The target is the phospholipid/glycerol acyltransferase domain-containing protein of a Verrucomicrobiota bacterium.

Target sequence: MRAAGLGHLPEDRRWVLTPNHVSYLDPFAVAAVLGWKHLRKTYWAGWTGIAFANPVMRFLSWLGKILPVEPRGAARSTLAFGAIILKKKKNLVWFPEGERSPNGKLQDFKPGIGMLLEHSPTSVIPVFIHGTHDALPPGKFFPRLRSIRVVFGKPLDVRELKREGRGEKPHQQITSALQDKVAKLA

Starting minibinder: QITLDDIYEYLADEDIDISPILDVIAEFDEDDENDSEETKEDKKDLAEFIDSLNDGDYDGAEEYLDELSQSSNPRVRKAAKLLREGVRELRR

Computed backbone of the complex, before any changes:
Amino acid sequence: MRAAGLGHLPEDRRWVLTPNHVSYLDPFAVAAVLGWKHLRKTYWAGWTGIAFANPVMRFLSWLGKILPVEPRGAARSTLAFGAIILKKKKNLVWFPEGERSPNGKLQDFKPGIGMLLEHSPTSVIPVFIHGTHDALPPGKFFPRLRSIRVVFGKPLDVRELKREGRGEKPHQQITSALQDKVAKLA
Amino acid sequence: QITLDDIYEYLADEDIDISPILDVIAEFDEDDENDSEETKEDKKDLAEFIDSLNDGDYDGAEEYLDELSQSSNPRVRKAAKLLREGVRELRR
């Protein structure tokens, strides 16, 4: 497992990571390359959860209990959860597709990330995860991690995203620009 | 089924600022021993609204919004009004 651009993460302020999502392995791939230094201050939203059909998925579910995830009460809304975390000056990993891609290709982003960043402007880092879709082939229980690579893009601000984005509303502009930035890391 | 995120998306698409809702929810996320009885009741009513919405009990959800609409806190009243607009439009 390899990482590129990890040095782009700001040391002195909060950030939001926006990775693509193609596998149940994606949160763990990002967590592994972040390391404990960042992981202990990082919350997670927008992932589809873990279905439990095989021992690898049960093991990943056990590991997922150690990751900070949405608080139960306020977390009935992913957007409200994100706003709370950013208000508390914590880091956030947000999977803007909202679900795993069934074919491994980047899907359209849901508007929640654009609404979040409009409400709570912060540094956003586009992330592209390579190889997790193929790392756990159908009929296998154990992931093949040697081909996984996580790419961190340069930090972006909300004004840049609005300027480069498309759509009538600011949240649409932010969302479309961010999607283009993530796609460019593929 | 109508989710809170569906309400946010509808309001944002209508050029309605959703910050009043997000700010109240974020403020209400934590229990505070120094909260007034009114604030404790508002927090309870907001939690019950969210639970009713997720259970598909939209009449119940609107009843809790009616309670929140009568709060002495003007920020809570404004959030309740916006939430009601979203619920009613998405129910149509």
């Amino acid at each position: 497992m390899r990482a590129a651009g990890l040095g782009h993460l700001p040391e002195d302020r909060r950030w939001v990571l926006t990775p693509n999502h193609v596998s149940y392995l994606d949160p763990f791939a990002v967590a592994a390359v972040l390391g404990w230094k960042h992981l202990r201050k990082t919350y997670w939203a927008g992932w589809t959860g873990i279905a439990f059909a095989n021992p690898v998925m049960r093991f990943l579910s056990w590991l997922g209990k150690i990751l900070p995830v949405e608080p139960r009460g306020a977390a009935r809304s992913t957007l409200a959860f994100g706003a709370i975390i950013l208000k508390k000056k914590k880091n956030l990993v947000w999977f803007p597709e909202g679900e795993r891609s069934p074919n491994g290709k980047l899907q359209d982003f849901k508007p929640g990330i654009g609404m979040l960043l409009e409400h709570s402007p912060t540094s956003v880092i586009p992330v592209f995860i390579h190889g997790t879709h193929d790392a756990l082939p159908p009929g296998k229980f154990f992931p093949r991690l040697r081909s996984i690579r996580v790419v961190f893009g340069k930090p972006l601000d909300v004004r840049e995203l609005k300027r480069e984005g498309r759509g009538e509303k600011p949240h649409q502009q932010i969302t479309s620009a961010l999607q283009d930035k993530v796609a460019k890391l593929a | 089924q109508i989710t809170l995120d569906d309400i946010y998306e509808y309001l944002a698409d209508e050029d309605i600022d959703i910050s009043p809702i997000l700010d109240v929810i974020a403020e209400f996320d934590e229990d505070d021993e120094n909260d007034s009885e009114e604030t404790k009741e508002d927090k309870k009513d907001l939690a019950e609204f969210i639970d009713s919405l997720n259970d598909g009990d939209y009449d119940g959800a609107e009843e809790y919004l009616d309670e929140l609409s009568q709060s002495s806190n003007p920020r809570v009243r404004k959030a309740a009004k916006l939430l009601r607009e979203g619920v009613r439009e998405l129910r149509r």

All structures and effects on binding are computed estimates, untested by experiment.

Before I order A to S at position 12, L to K at position 22 and E to R at position 27, tell me: do they hurt binding?

Prediction: Yes, severely, and no reliable pose emerges. In the starting design, our baseline, A12 in the first helix rests on target M115. In the second helix, L22 lies against target L79, A80 and H119, and E27 grazes target K87. Lysine may put a charge on a greasy patch, and arginine may repel K87, but the swaps cannot be judged separately.

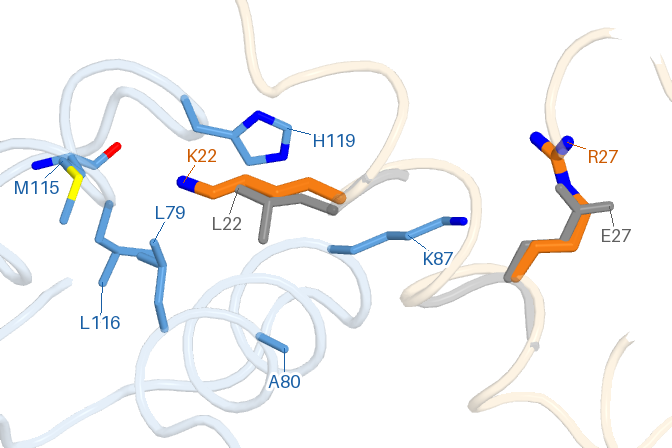
L to K at position 22 and E to R at position 27, overlaid on the baseline pose near target L79, A80, K87 and H119, with old side chains gray, new ones orange and target residues blue. Only one of the repeated predictions is pictured each time, with dashes for its possible hydrogen bonds; some don't hold up in repeat predictions, and the text doesn't count them.

Would N to A at position 54 make the binder hold the target any differently?

Prediction: No, essentially no differently. N54, in the third helix, leans on target R76, while alanine just brushes target A75 and R76. The amide seems dispensable, and the baseline stands.

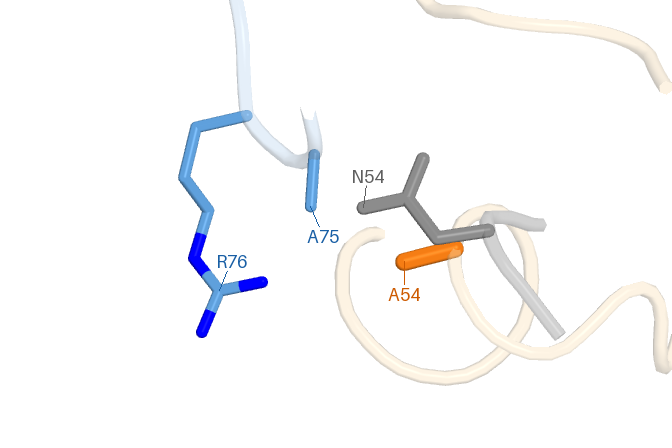
N to A at position 54, beside target A75 and R76.

How would L to Q at position 4, I to N at position 18 and A to I at position 26 change engagement?

Prediction: They weaken it greatly, leaving no credible pose. Binder L4 sat against target S77, binder I18 against target M115, and binder A26 at the fringe of target I84 and K87. Polar amides may replace useful hydrophobic packing, or isoleucine may crowd position 26.

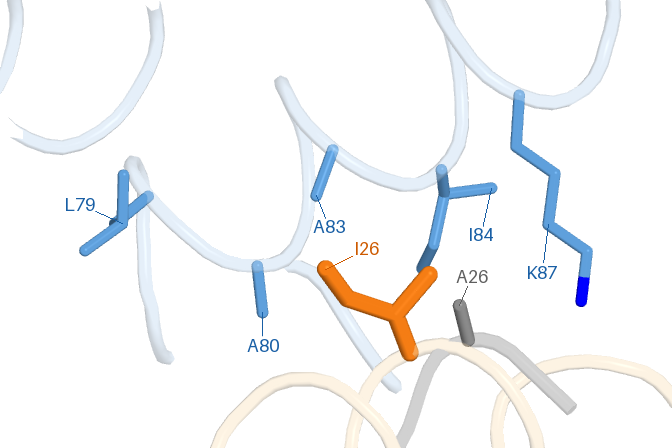
A to I at position 26, overlaid on the baseline pose near target A83, I84 and K87.

What affinity change is expected from E to D at position 9, A to I at position 12 and E to P at position 27?

Prediction: A large decrease, with no dependable pose. Binder E9 and A12 lay against target P111 and M115, respectively. Aspartate shortens the reach and isoleucine adds bulk, while proline could disrupt the second helix near target K87. Any of these might be responsible.

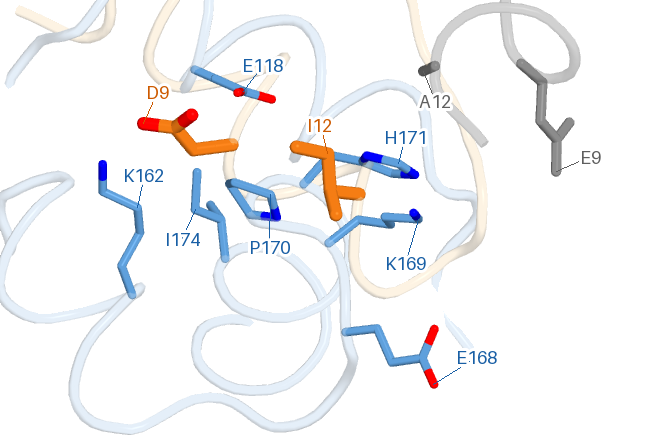
A to I at position 12 and E to D at position 9, overlaid on the baseline pose near target E118, K169 and H171.

Could D to S at position 5, D to M at position 23 and E to K at position 30 boost binding?

Prediction: No, binding likely falls sharply, and the pose becomes uncertain. Binder D5 hydrogen-bonded to target S77, binder D23 skimmed target H119, and E30, in a binder loop, formed a salt bridge with target K88. Removing these acids and adding a lysine plausibly clashes with the target's nearby positive charge.

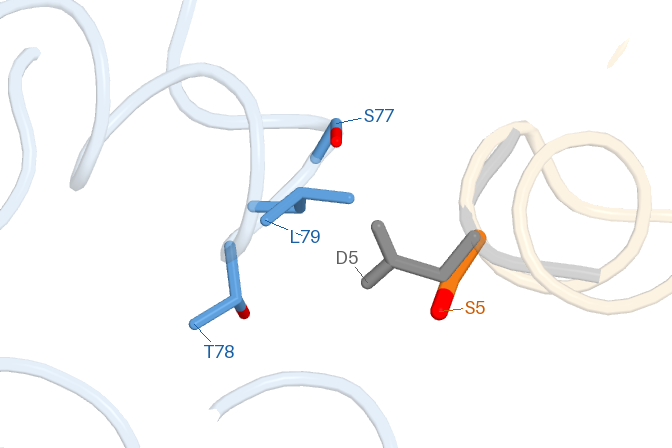
D to S at position 5, overlaid on the baseline pose near target S77, T78 and L79.

Before I order E to A at position 30, does it hurt binding?

Prediction: No, it is essentially neutral. The salt bridge to target K88 disappears and binder N54 leaves target R76, while binder A26 settles against target I84. That bridge appears expendable, so its loss alone probably does not explain the previous trial. The baseline stays.

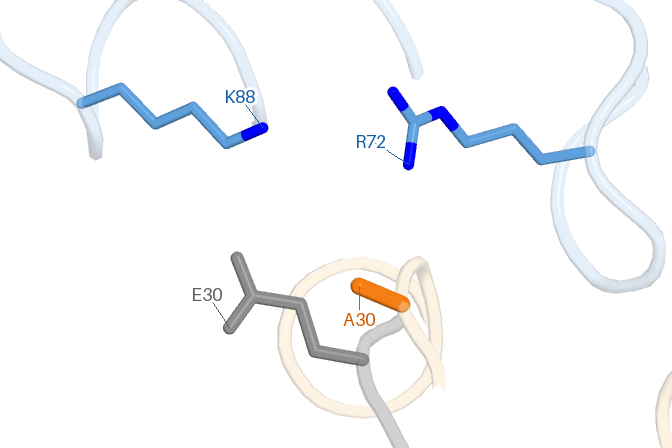
E to A at position 30, with target R72 and K88.

Would A to V at position 12 bind any differently from the baseline?

Prediction: Yes, more strongly. Valine keeps alanine's contact with target M115 and also reaches target H171, perhaps filling spare room. The pose shifts: binder Y8 takes over from D5 in hydrogen-bonding to target S77, and binder E9 meets target M115, while binder D29 and N54 lose their packing on target I84 and R76. V12 joins the baseline.

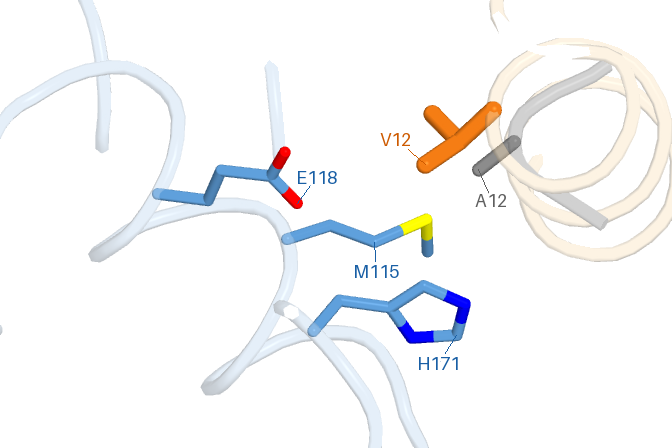
A to V at position 12, among target M115, E118 and H171.

How would D to F at position 5 change engagement?

Prediction: It weakens engagement drastically, and no trustworthy pose remains. Binder D5 only grazes target L79 and M115 in this baseline, so its contacts do not explain the size of the loss. A bulky ring may not fit, or the charge may matter.

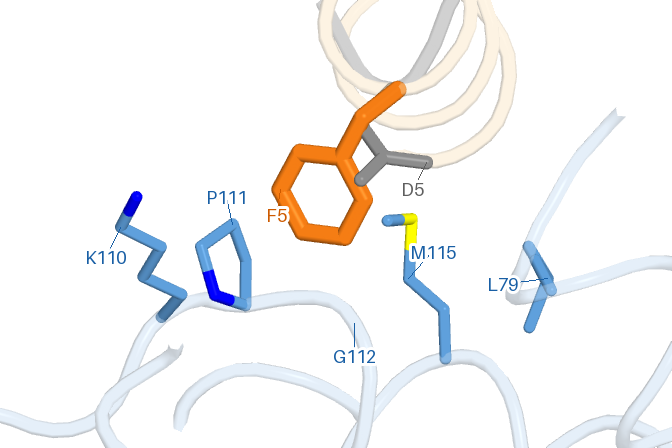
D to F at position 5, overlaid on the baseline pose near target L79, P111 and M115.

What affinity change is expected from Y to F at position 8?

Prediction: An increase. Binder Y8 hydrogen-bonded to target S77 and lay against S77, L79 and M115, whereas phenylalanine rests on L79. The pose shifts, and binder D5 now hydrogen-bonds to target S77 and the backbone of T78, although binder E9 loses target P111 and H171, and binder D13 its hydrogen bond to H171. Removing the hydroxyl may free the polar site for aspartate while keeping a ring on leucine. F8 is carried forward.

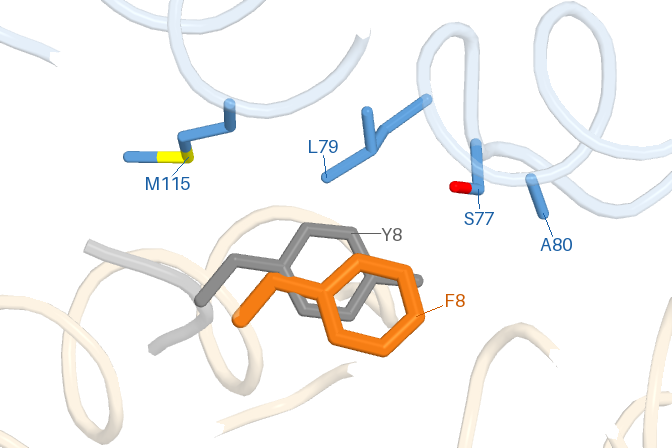
Y to F at position 8, among target S77, L79, A80 and M115.

Could E to D at position 27 boost binding?

Prediction: No, binding likely stays level. The shorter acid turns a glancing contact with target K87 into a salt bridge. Competition from water may cancel the benefit, and the swap is not kept.

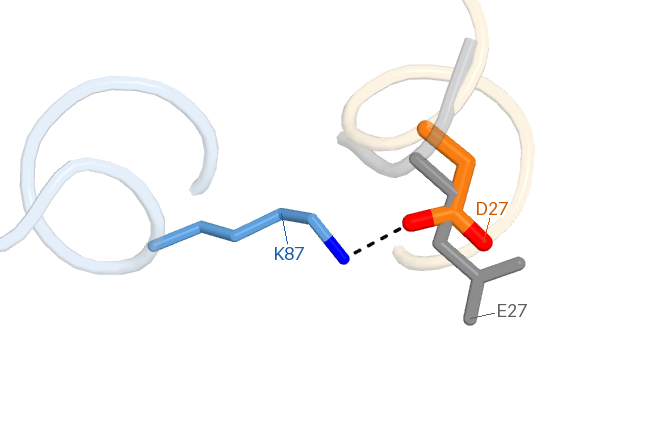
E to D at position 27, facing target K87.

Before I order D to G at position 15, E to D at position 27 and N to D at position 54, do they hurt binding?

Prediction: No, together they are about neutral. Glycine in the binder's loop gives up a salt bridge to target K169. Binder D27 pairs with target K87, and binder D54 and D51 both pair with target R76. The gains and loss may offset, or each may be small. The baseline is unchanged.

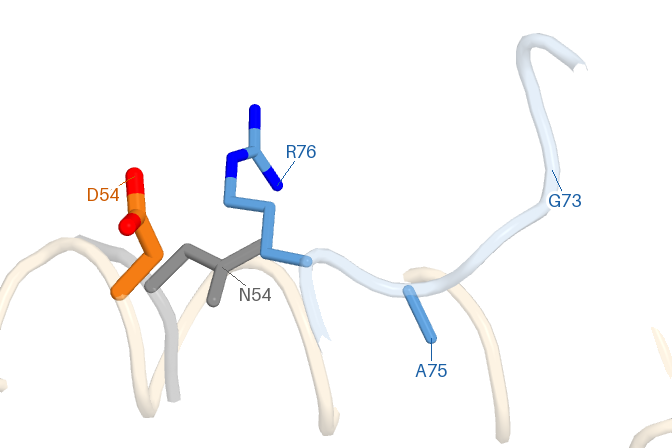
N to D at position 54, near target G73, A75 and R76.

Would Q to E at position 1 bind any differently?

Prediction: No, essentially no differently. Neither residue at the binder's tip holds a lasting target contact, and binder I50 slips off target A75 with no evident cost. Q1 stays.

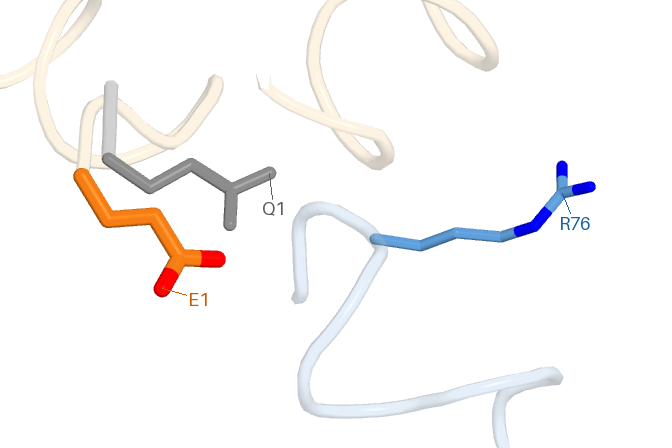
Q to E at position 1, with target R76.

How would S to D at position 19, E to D at position 30 and D to N at position 55 change engagement?

Prediction: They leave it about unchanged. Binder D19 sits against target H119, which serine only skimmed. Position 30 goes from no stable contact to brushing target R72, and position 55 stays out of contact. These modest polar swaps seem peripheral, and none is kept.

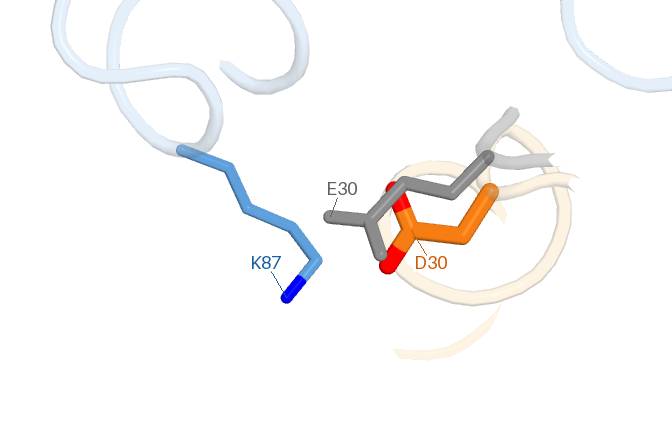
E to D at position 30, with target K87.

What affinity change is expected from F to D at position 8, S to N at position 19 and L to M at position 22?

Prediction: A steep decrease, without a convincing pose. Binder F8 and L22 both covered target L79, with L22 also against target A83 and H119, and binder S19 at the edge of H119. A charge in place of the ring is the likeliest cause, though this trial does not isolate it.

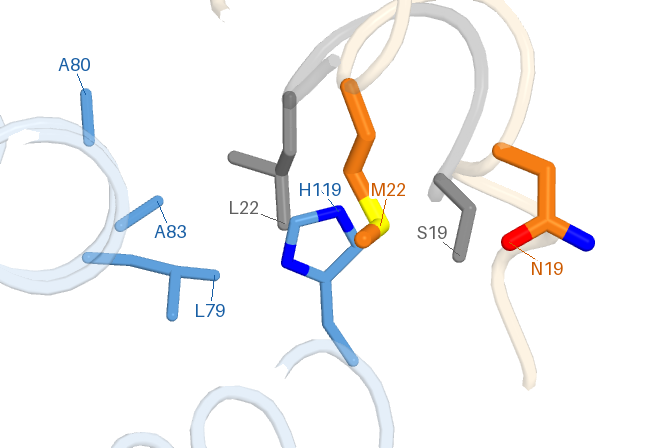
L to M at position 22 and S to N at position 19, overlaid on the baseline pose near target L79, A83 and H119.

Could F to M at position 8, S to A at position 19 and D to K at position 23 boost binding?

Prediction: No, it likely drops sharply, with no settled pose. Binder F8 rested on target L79, while binder D23 hydrogen-bonded to target H119 and S19 grazed it. Methionine is hydrophobic but lacks a rigid ring, and lysine reverses the charge beside H119. Either could matter, as could the lost serine hydroxyl.

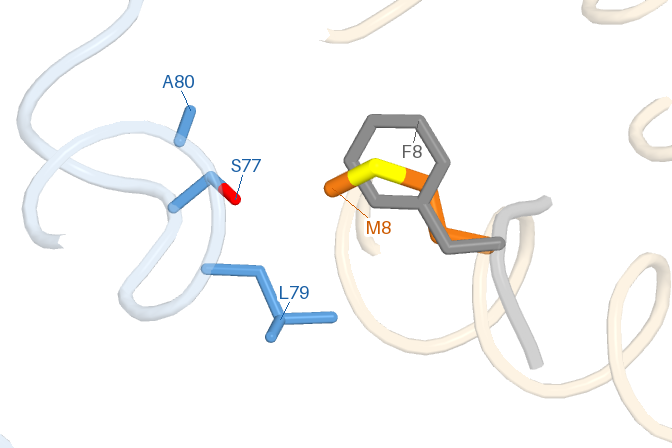
F to M at position 8, near target S77, L79 and A80.

Before I order V to A at position 12, E to D at position 27 and N to A at position 54, do they hurt binding?

Prediction: No, they help. Binder A12 keeps target M115 but loses valine's contact with target H171 and its backbone hydrogen bond to target K169. Binder D13 also releases K169 and regains its hydrogen bond to H171, and binder E9 returns to target P111. Binder D27 pairs with target K87, while binder A54, now joined by I50, rests on target R76.

The swaps at 27 and 54 were each neutral alone in earlier baselines, and valine helped alongside Y8. The preferred size at 12 may therefore depend on its neighbors, though no single swap can take the credit. All three enter the baseline.

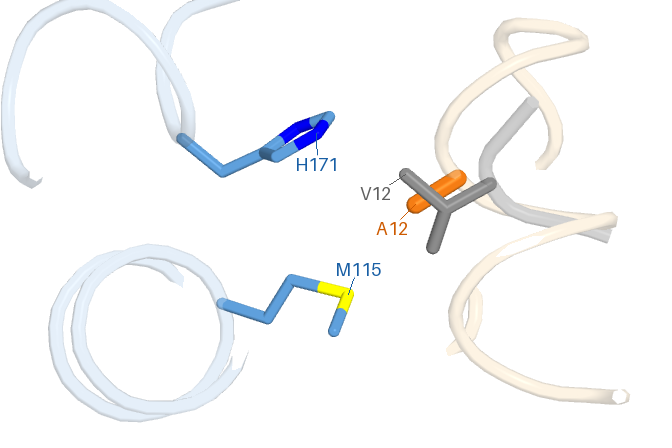
V to A at position 12, beside target M115 and H171.

Would D to E at position 27 bind any differently?

Prediction: No, essentially no differently. Glutamate merely brushes target K87 where aspartate made a salt bridge, and binder E30 loses its bridge to target K88. These pairs again appear to add little. D27 remains.

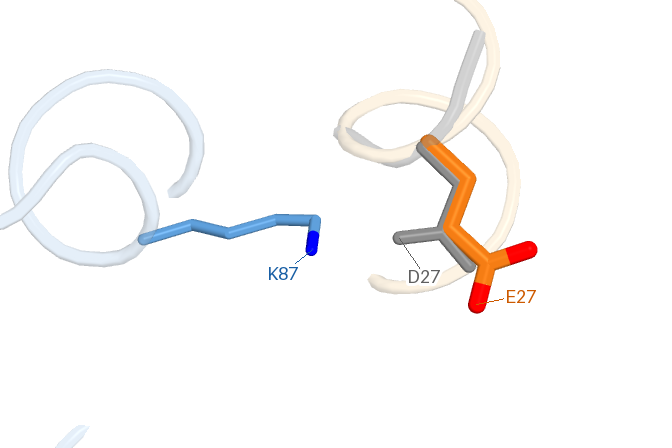
D to E at position 27, facing target K87.

How would E to A at position 9, D to E at position 13 and L to F at position 22 change engagement?

Prediction: They weaken it greatly. Binder position 9 trades packing on target P111 for a faint touch of M115, while binder E13 preserves the hydrogen bond to target H171. Binder F22 keeps leucine's contacts with target L79, A83 and H119 but loses A80. Poorer fit at 9 or 22 is plausible, though these modest contact changes do not fully explain the drop.

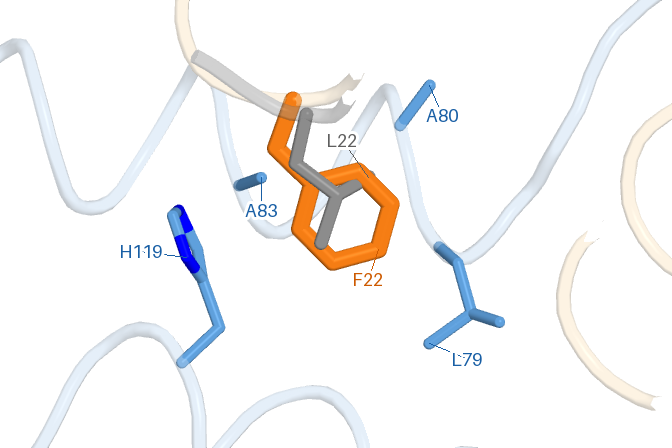
L to F at position 22, among target L79, A80, A83 and H119.

The best design overall differs from the start by Y to F at position 8, E to D at position 27 and N to A at position 54. It is predicted to bind far better than the start, with a confidently modeled interface.

Final sequence: QITLDDIFEYLADEDIDISPILDVIADFDEDDENDSEETKEDKKDLAEFIDSLADGDYDGAEEYLDELSQSSNPRVRKAAKLLREGVRELRR

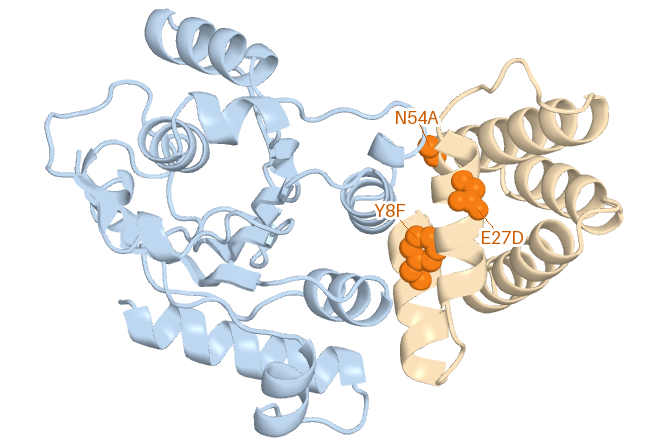
The final complex, with the target pale blue, the binder pale orange and side chains that differ from the start as orange spheres.

The predictions favor a hydrophobic center, with binder F8 and L22 on target L79, and binder I18 and a small residue at 12 on target M115. Phenylalanine is preferred to tyrosine at 8, and either alanine or valine can suit 12, depending on context. Every variant replacing L22 or I18 fared much worse, though always alongside other swaps.

Around that center, the models favor binder L4 and D5 at target S77, with D5 also bonding to the backbone of target T78 and L79. They also keep binder E9 on target P111 and D13 at target H171. Binder acids face target R76, K87, K88 and K169, but adding or removing the salt bridges tested changed predicted binding little, and positions 1, 27, 30 and 54 tolerated mild swaps.

The predictions argue most directly against phenylalanine at binder position 5. On the weaker evidence of combined swaps, they also disfavor charged or polar residues in the hydrophobic center, proline in the second helix, and positive charges replacing the acids at binder positions 23, 27 and 30.